The target was a DUF1492 domain-containing protein from Cyanophyceae.

Target sequence: MSLTECQLELKKLLLMELTMTNTTITNQNPELTKIHINQLLDQLIVDYQNTKSDRKAISAEFSISEAEFTVLEEIELLTTDIRGYANQIKVIGYLENVQEKIRILQKMRVFDIPIIAQLYFHTPGKYENFKSYLRMLDYLRLLILEYLNLSQAIS

Starting minibinder sequence: SSPHSPAVRAERRRLYAEFDALLAEFRRTRGTAPRRALTDKLMTMNEIADEILATAGDDEEVQRRVARYYKLGISLVRAL

Here is the predicted structure of the unmutated complex.
Amino acid sequence: MSLTECQLELKKLLLMELTMTNTTITNQNPELTKIHINQLLDQLIVDYQNTKSDRKAISAEFSISEAEFTVLEEIELLTTDIRGYANQIKVIGYLENVQEKIRILQKMRVFDIPIIAQLYFHTPGKYENFKSYLRMLDYLRLLILEYLNLSQAIS
Amino acid sequence: SSPHSPAVRAERRRLYAEFDALLAEFRRTRGTAPRRALTDKLMTMNEIADEILATAGDDEEVQRRVARYYKLGISLVRAL
């Protein structure tokens, strides 16, 4: 890896660790993990609304002309999938095709998306509500993975 | 200012020493310290590496050393 790639990878890993240590500790019980998923989902719905000002500023000030999707389009895709899975667990209590969903979620790291990483790490002091949403969305992904793995281990 | 000035080099030496001291403390305590305390140490080490890099300019030797610090940090976070 190049110097810049190493720097970015370390920042991604540390951000994930800080997010995990600053939120509710995960349990060995899938029912408690499900409660945490439900709580975080409800909070994220509110938090996304609170990012409206940041999203307008990003749309006006931040673009990469050669990117296939804007940062806002990328987060809409991730939000649809991650919050969608969480909502299905909340309402129905399970996901179909659990092994496929695990593989999808393992690859769906929010900060592996280049335009999201560029916004997050190259705009210090800006868009803090939006950046908080990105961290919590990625944490919700990890909670869903934990729930699916625990649920399979018990059944 | 020049990345080779005596003042800048002295600051880098201080930062290297601080990084190495935190690394030694991390290794000594990793079996007993809480995960949050270990993560905080790695965060401080990352900030020091960034500060060193900010002084490097085109100095390839400094850049290579900072790259080793980042690679070490990656390995340590993954081992938490």
């Amino acid at each position: 890896m190049s110097l810049t790639e190493c720097q970015l990878e370390l920042k991604k890993l540390l951000l994930m660790e800080l997010t995990m240590t600053n939120t509710t500790i995960t349990n060995q019980n899938p029912e408690l993990t499900k409660i945490h998923i439900n709580q975080l989902l409800d909070q994220l719905i509110v938090d996304y609304q609170n990012t409206k000002s940041d999203r307008k500023a990003i749309s006006a000030e931040f673009s990469i002309s050669e990117a296939e999707f804007t940062v806002l389009e990328e987060i809409e895709l991730l939000t649809t999938d991650i919050r969608g899975y969480a909502n299905q667990i909340k309402v129905i209590g399970y996901l179909e095709n659990v092994q496929e969903k695990i593989r999808i979620l393992q690859k769906m790291r929010v900060f592996d998306i280049p335009i999201i990483a560029q916004l997050y790490f190259h705009t210090p002091g800006k868009y803090e509500n939006f950046k908080s949403y990105l961290r919590m969305l990625d944490y919700l992904r990890l909670l869903i993975l934990e729930y699916l793995n625990l649920s399979q281990a018990i059944s | 200012s020049s990345p080779h000035s005596p003042a800048v080099r002295a600051e880098r030496r201080r930062l290297y020493a601080e990084f190495d001291a935190l690394l030694a403390e991390f290794r000594r305590t990793r079996g007993t310290a809480p995960r949050r305390a270990l993560t905080d140490k790695l965060m401080t080490m990352n900030e020091i590496a960034d500060e060193i890099l900010a002084t490097a300019g085109d100095d390839e030797e400094v850049q290579r050393r900072v790259a080793r610090y980042y690679k070490l940090g990656i390995s340590l976070v993954r081992a938490l």

All structures and binding outcomes described here were computed, and none was measured.

The first candidate carried D40Y and N46S in the binder's second helix, where Asp40 grazed target Leu18 and Asn46 lay against target Leu10 and Leu14. Predicted binding improved greatly. Tyr40 spread across target Leu18, Arg135, Met136, Asp138 and Tyr139, hydrogen-bonding to Asp138 and the Tyr139 backbone. Ser46 kept target Leu10 and hydrogen-bonded to target Lys11. A large ring with a polar tip seemed suited to this mixed surface, though either mutation could have contributed. This became the parent.

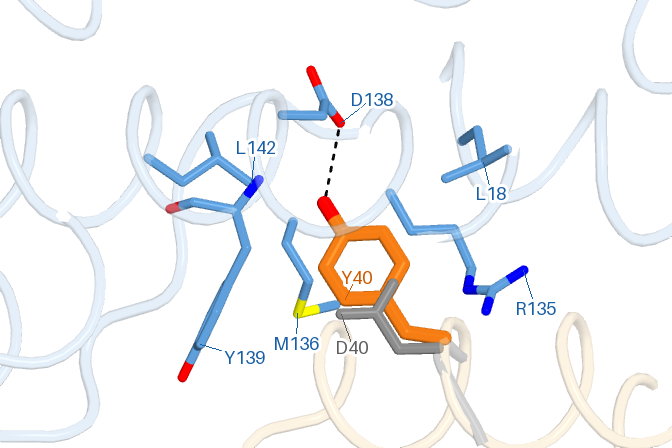
D40Y, with the old binder laid onto the new pose, showing the old side chain in gray, the new in orange, and target Leu18, Arg135, Asp138, Tyr139 and neighbors in blue. Each close-up shows one of several predicted models, with close polar atoms joined by dashes; the text goes by what most predictions agree on, which may be fewer bonds.

A37E and T44Q changed two second-helix residues: Ala37 brushed target Tyr139, and Thr44 hydrogen-bonded to target Arg135. With both in place, the modelled target was engaged far less well than by the parent. Neither new side chain found a lasting partner, and binder Arg36 lost its salt bridge to target Asp138, a possible part of the cost.

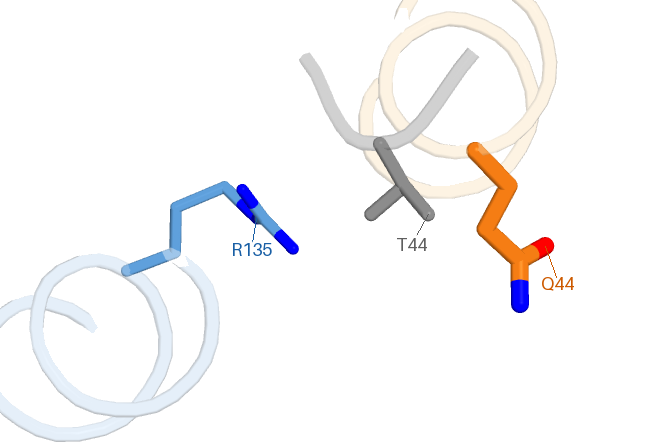
T44Q beside target Arg135.

A37E was next paired with E18K, which replaced a first-helix glutamate with no regular target contact. Judged against the parent, the pair diminished predicted binding. Neither new residue engaged the target, and binder Glu47 lost its salt bridge to target Lys11. Two setbacks cast suspicion on Glu37, although it was never tested alone.

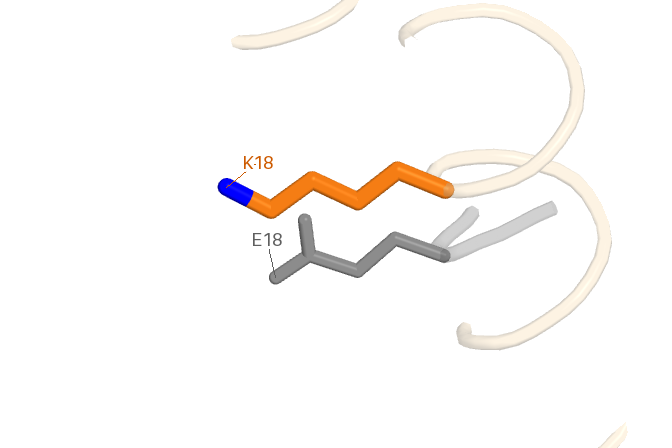
E18K, with no target residue close enough to draw.

Y40D and M43S removed the tyrosine from the patch around target Asp138 and a methionine that reached target Leu14, Leu18, Phe111, Tyr120 and Arg135. Computed binding worsened sharply. Asp40 only skimmed target Leu18, and Ser43 target Leu14. These short, polar side chains presumably left much of that surface uncovered.

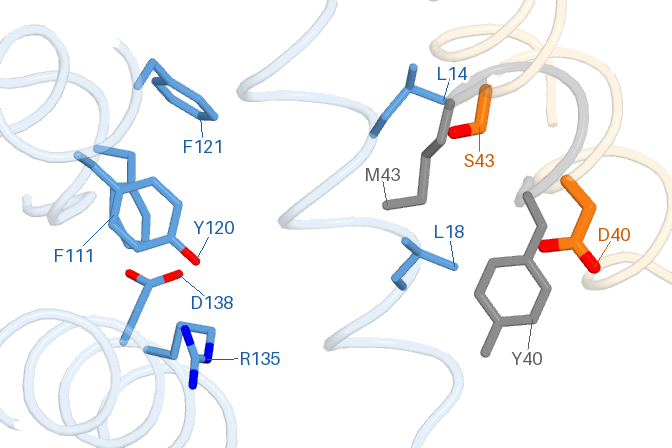
M43S and Y40D with target Leu14, Leu18, Phe111, Tyr120, Arg135 and Asp138.

L42F and Y70F altered second-helix Leu42, marginally touching target Leu14, and third-helix Tyr70, which covered target Leu3, Cys6 and Gln7 and hydrogen-bonded to Gln7. This candidate was predicted to engage the target much worse than the parent. Phe42 gained nothing, while Phe70 kept the packing but lacked the hydrogen bond. The hydroxyl may have mattered, or the bulkier Phe42 may have disturbed the binder's helices.

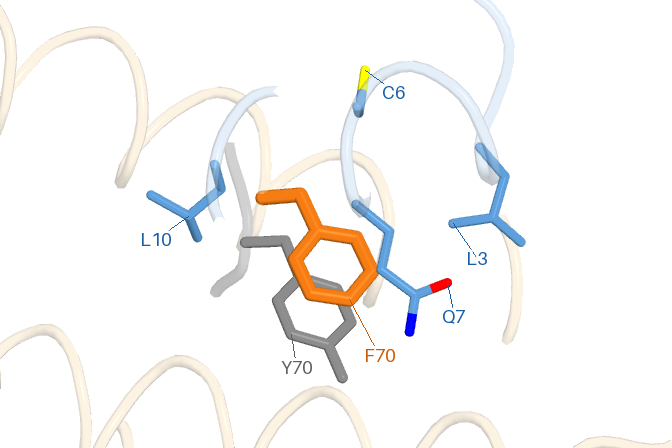
Y70F with target Leu3, Cys6, Gln7 and Leu10.

V77I and L80I lay at the binder's C-terminal end, where Val77 met target Leu13 and Leu14, and Leu80 rested against target Glu17. Relative to the parent, they reduced predicted binding. Ile77 additionally reached Glu17, but Ile80 lost it, and binder Thr44 lost its bond to target Arg135. Side-chain shape, beyond simple hydrophobicity, seemed to count here.

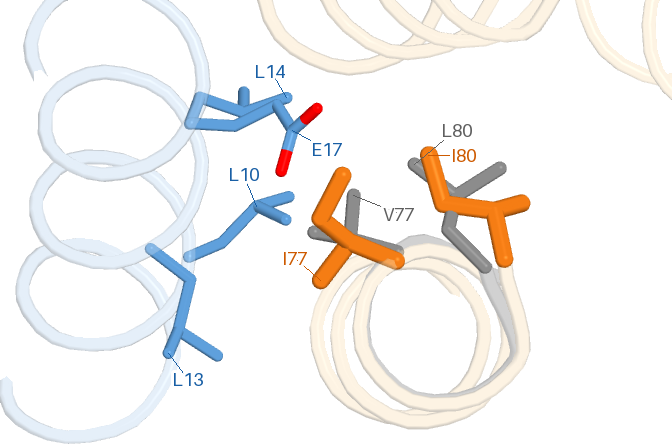
V77I and L80I with target Leu10, Leu13, Leu14 and Glu17.

Y70I and L80N replaced the ring beside target Gln7 and the leucine beside target Glu17. Predicted binding fell steeply. The binder could not be placed reliably, so new contacts were unreadable. Isoleucine offered neither ring nor hydroxyl, and asparagine was more polar than leucine, so both ends of the third helix may have loosened.

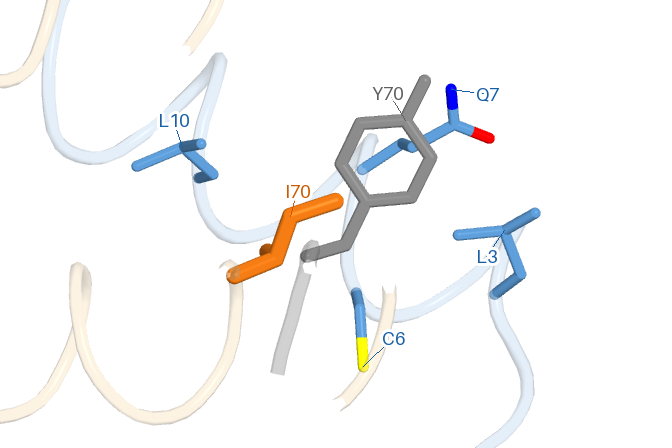
Y70I with target Leu3, Cys6, Gln7 and Leu10.

L53F and R78T changed second-helix Leu53, which touched target Leu3, and third-helix Arg78, which formed a salt bridge with target Glu9 and leaned on target Leu13. With these in place, modelled engagement was far poorer than the parent's. No trustworthy arrangement emerged. Threonine could not have kept the salt bridge, and phenylalanine may have crowded Leu3.

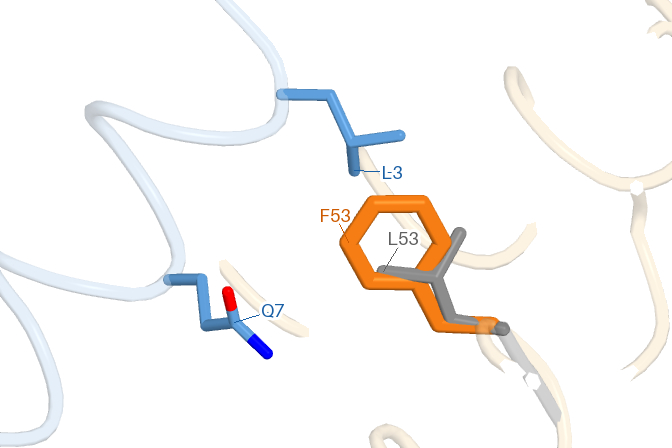
L53F, with the variant laid onto the earlier design's pose, beside target Leu3 and Gln7.

R35V and L80A both concerned target Glu17, which binder Arg35 held by a salt bridge and Leu80 by packing. Against the parent, the pair gave weaker predicted binding. Neither shorter residue kept a contact. Binder Val77 picked up Glu17, but apparently could not make up for the lost charge pairing and cover.

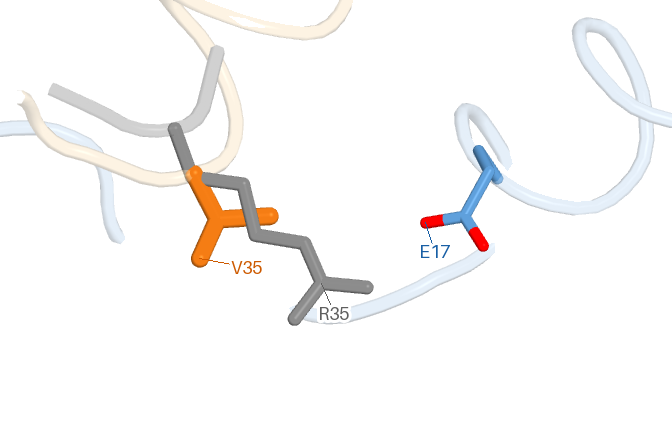
R35V beside target Glu17.

E47R and G73E came next. Second-helix Glu47 formed salt bridges with target Lys11 and Lys131 and lay against target Tyr120 and Glu128, while third-helix Gly73 just met target Leu10. Computed binding dropped greatly. The complex was too uncertain to read, but arginine would have faced two like-charged lysines, and Glu73 would have brought bulk and charge beside a leucine.

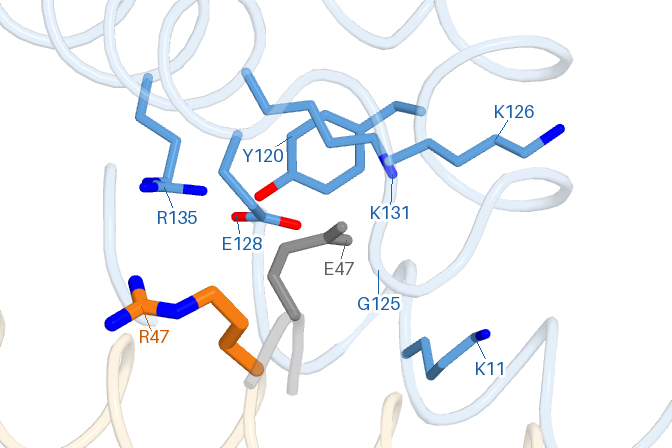
E47R with target Lys11, Tyr120, Glu128, Lys131 and Arg135.

P34H and E47K changed a loop proline touching target Thr26 and, again, the glutamate between the target's lysines. The target was predicted to be held far less well than by the parent. The binder shifted, neither new residue kept a partner, and binder Arg36 lost target Leu18 and Asp138. Both positive replacements at 47 thus fared badly, consistent with repulsion, though neither came alone.

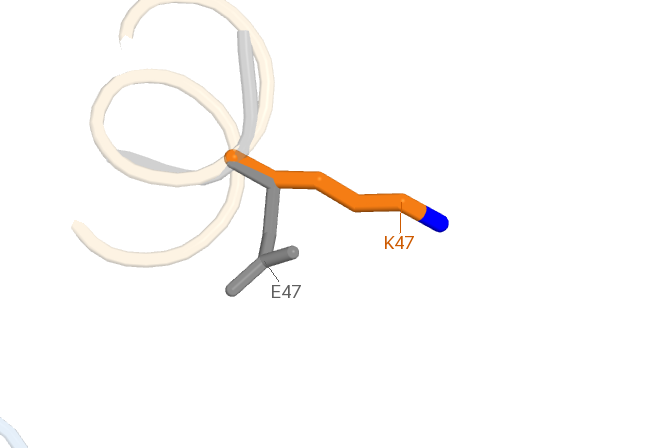
E47K, with the old binder laid onto the new pose and no target residue close enough to draw.

R36K and I74S touched two well-connected residues. Second-helix Arg36 hydrogen-bonded to the backbone of target Leu18 and Thr21, lay against target Leu18 and Leu142, and paired with target Asp138; third-helix Ile74 sat among target Cys6, Glu9, Leu10 and Leu13. Compared with the parent, predicted binding was greatly diminished. Lys36 touched only Thr21, and Ser74 only hydrogen-bonded to the Leu10 backbone. Lysine evidently could not reproduce arginine's network, nor serine isoleucine's nonpolar fit.

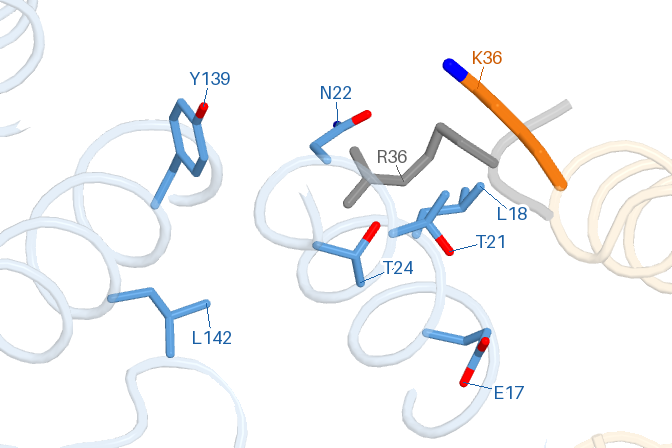
R36K with target Glu17, Leu18, Thr21, Tyr139 and Leu142.

D50E and Y70A altered both binder residues that hydrogen-bonded to target Gln7; second-helix Asp50 also paired with target Lys11 and touched target Pro124. Modelled binding deteriorated badly. No dependable placement was found. Losing the ring was a plausible cause, so the effect of lengthening the acid remained unclear.

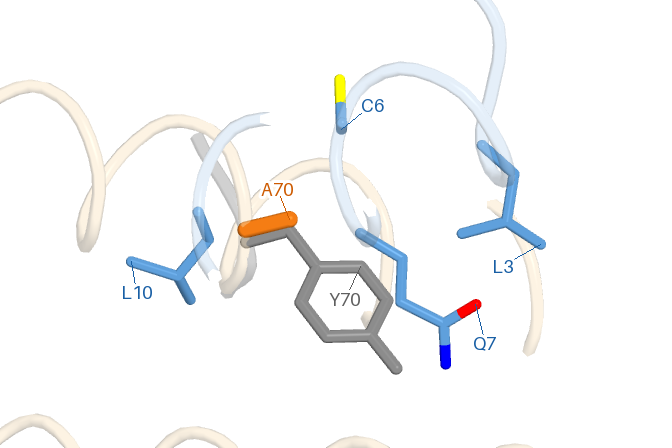
Y70A, with the variant laid onto the earlier design's pose, beside target Leu3, Cys6, Gln7 and Leu10.

Y40D and I74A removed the tyrosine near target Asp138 and the isoleucine against target Leu10 and Leu13. With both in place, predicted engagement fell far below the parent's. Asp40 made no lasting contact, and Ala74 only skimmed target Glu9, Leu10 and Leu13. As in the earlier Y40D candidate, binder Arg36 lost its backbone bond to target Leu18, suggesting that Tyr40 helped position it.

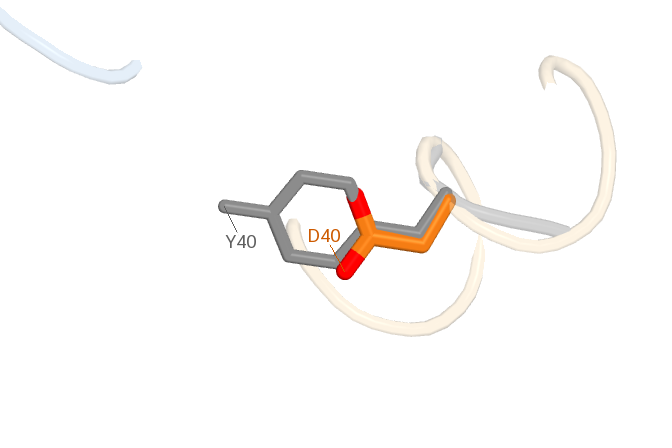
Y40D, with the old binder laid onto the new pose and no target residue close enough to draw.

M43F and I74H put rings in place of the methionine by target Leu14 and Phe111 and the isoleucine by target Leu10. Judged against the parent, they greatly weakened computed binding. The binder's position was unresolved. Since smaller replacements had also accompanied losses, both sites seemed to prefer an aliphatic side chain of about the original size.

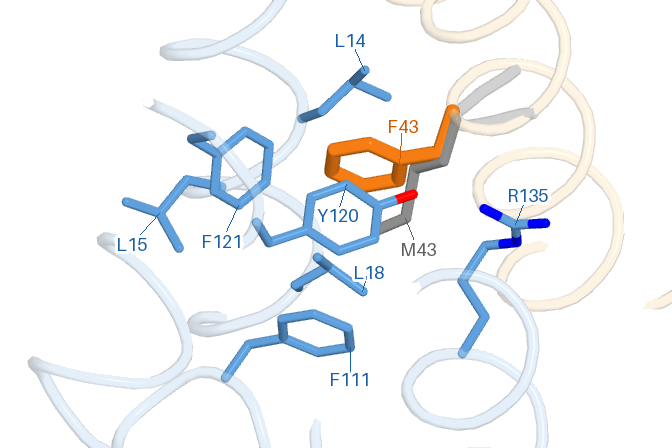
M43F, with the variant laid onto the earlier design's pose, among target Leu14, Leu18, Phe111, Tyr120 and Phe121.

T44Q returned with A54E, also in the second helix. Thr44 hydrogen-bonded to target Arg135, while Ala54 had no regular contact. Predicted binding improved greatly. Gln44 lay against Arg135, Glu54 reached target Pro124, and binder Tyr40 gained a hydrogen bond to the Arg135 backbone, although binder Glu47 lost target Lys11. The longer side chains probably extended the interface. Because T44Q had also appeared in a much poorer candidate, its effect could not be separated from its partner's. This became the parent.

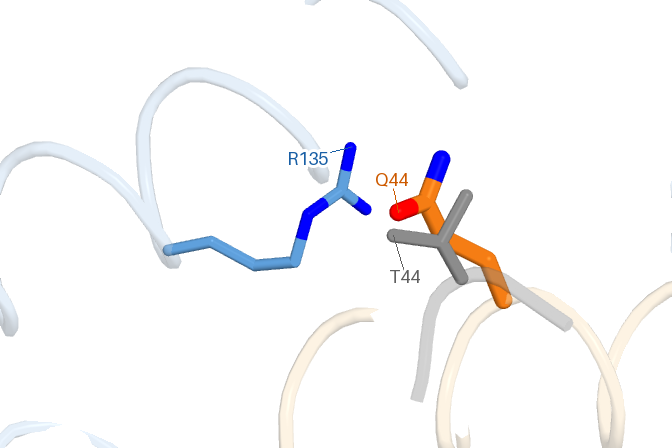
T44Q next to target Arg135.

K41L and V77L changed a second-helix lysine without a steady target partner and the valine against target Leu13 and Leu14. This candidate was predicted to engage the target far worse than the new parent. Leu41 reached target Arg135 and Leu77 added target Glu17, but binder Arg36 and Tyr40 lost hydrogen bonds to the target backbone. The added bulk may have nudged the binder out of register.

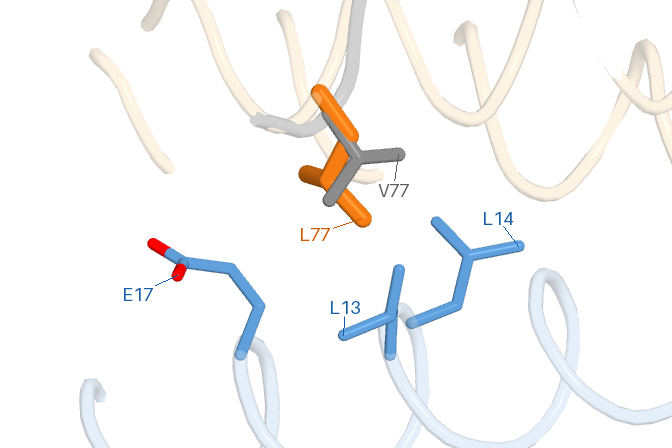
V77L, with the old binder laid onto the new pose, beside target Leu13, Leu14 and Glu17.

The best design carried D40Y, T44Q, N46S and A54E, and was predicted to bind far better than the start, with a confidently modelled interface.

Final sequence: SSPHSPAVRAERRRLYAEFDALLAEFRRTRGTAPRRALTYKLMQMSEIADEILETAGDDEEVQRRVARYYKLGISLVRAL

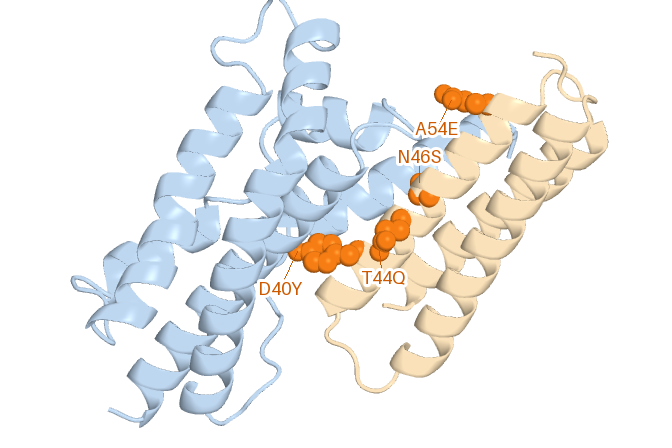
The final complex, with the target pale blue, the binder pale orange and side chains differing from the start as orange spheres.

The predictions favored a binder whose second and third helices covered the target's leucine-rich face, though paired mutations left individual contributions uncertain. Binder Met43, Ile74 and Val77 supplied moderately sized nonpolar side chains along target Leu10, Leu13, Leu14 and Leu18. Tyrosines at binder positions 40 and 70 combined broad packing with hydrogen bonds to target Asp138 and Gln7.

Around this core, the predictions favored complementary charge: binder Arg35, Arg36 and Arg78 opposite target Glu17, Asp138 and Glu9, and binder Glu47 and Asp50 opposite target Lys131 and Lys11. Binder Gln44, Ser46, Glu54 and Leu80 completed the best surface. Changes to avoid, on these predictions, were positive charge at binder position 47, glutamate at 37, loss of either tyrosine or those arginines, small or aromatic residues at 43 and 74, and extra bulk at 77.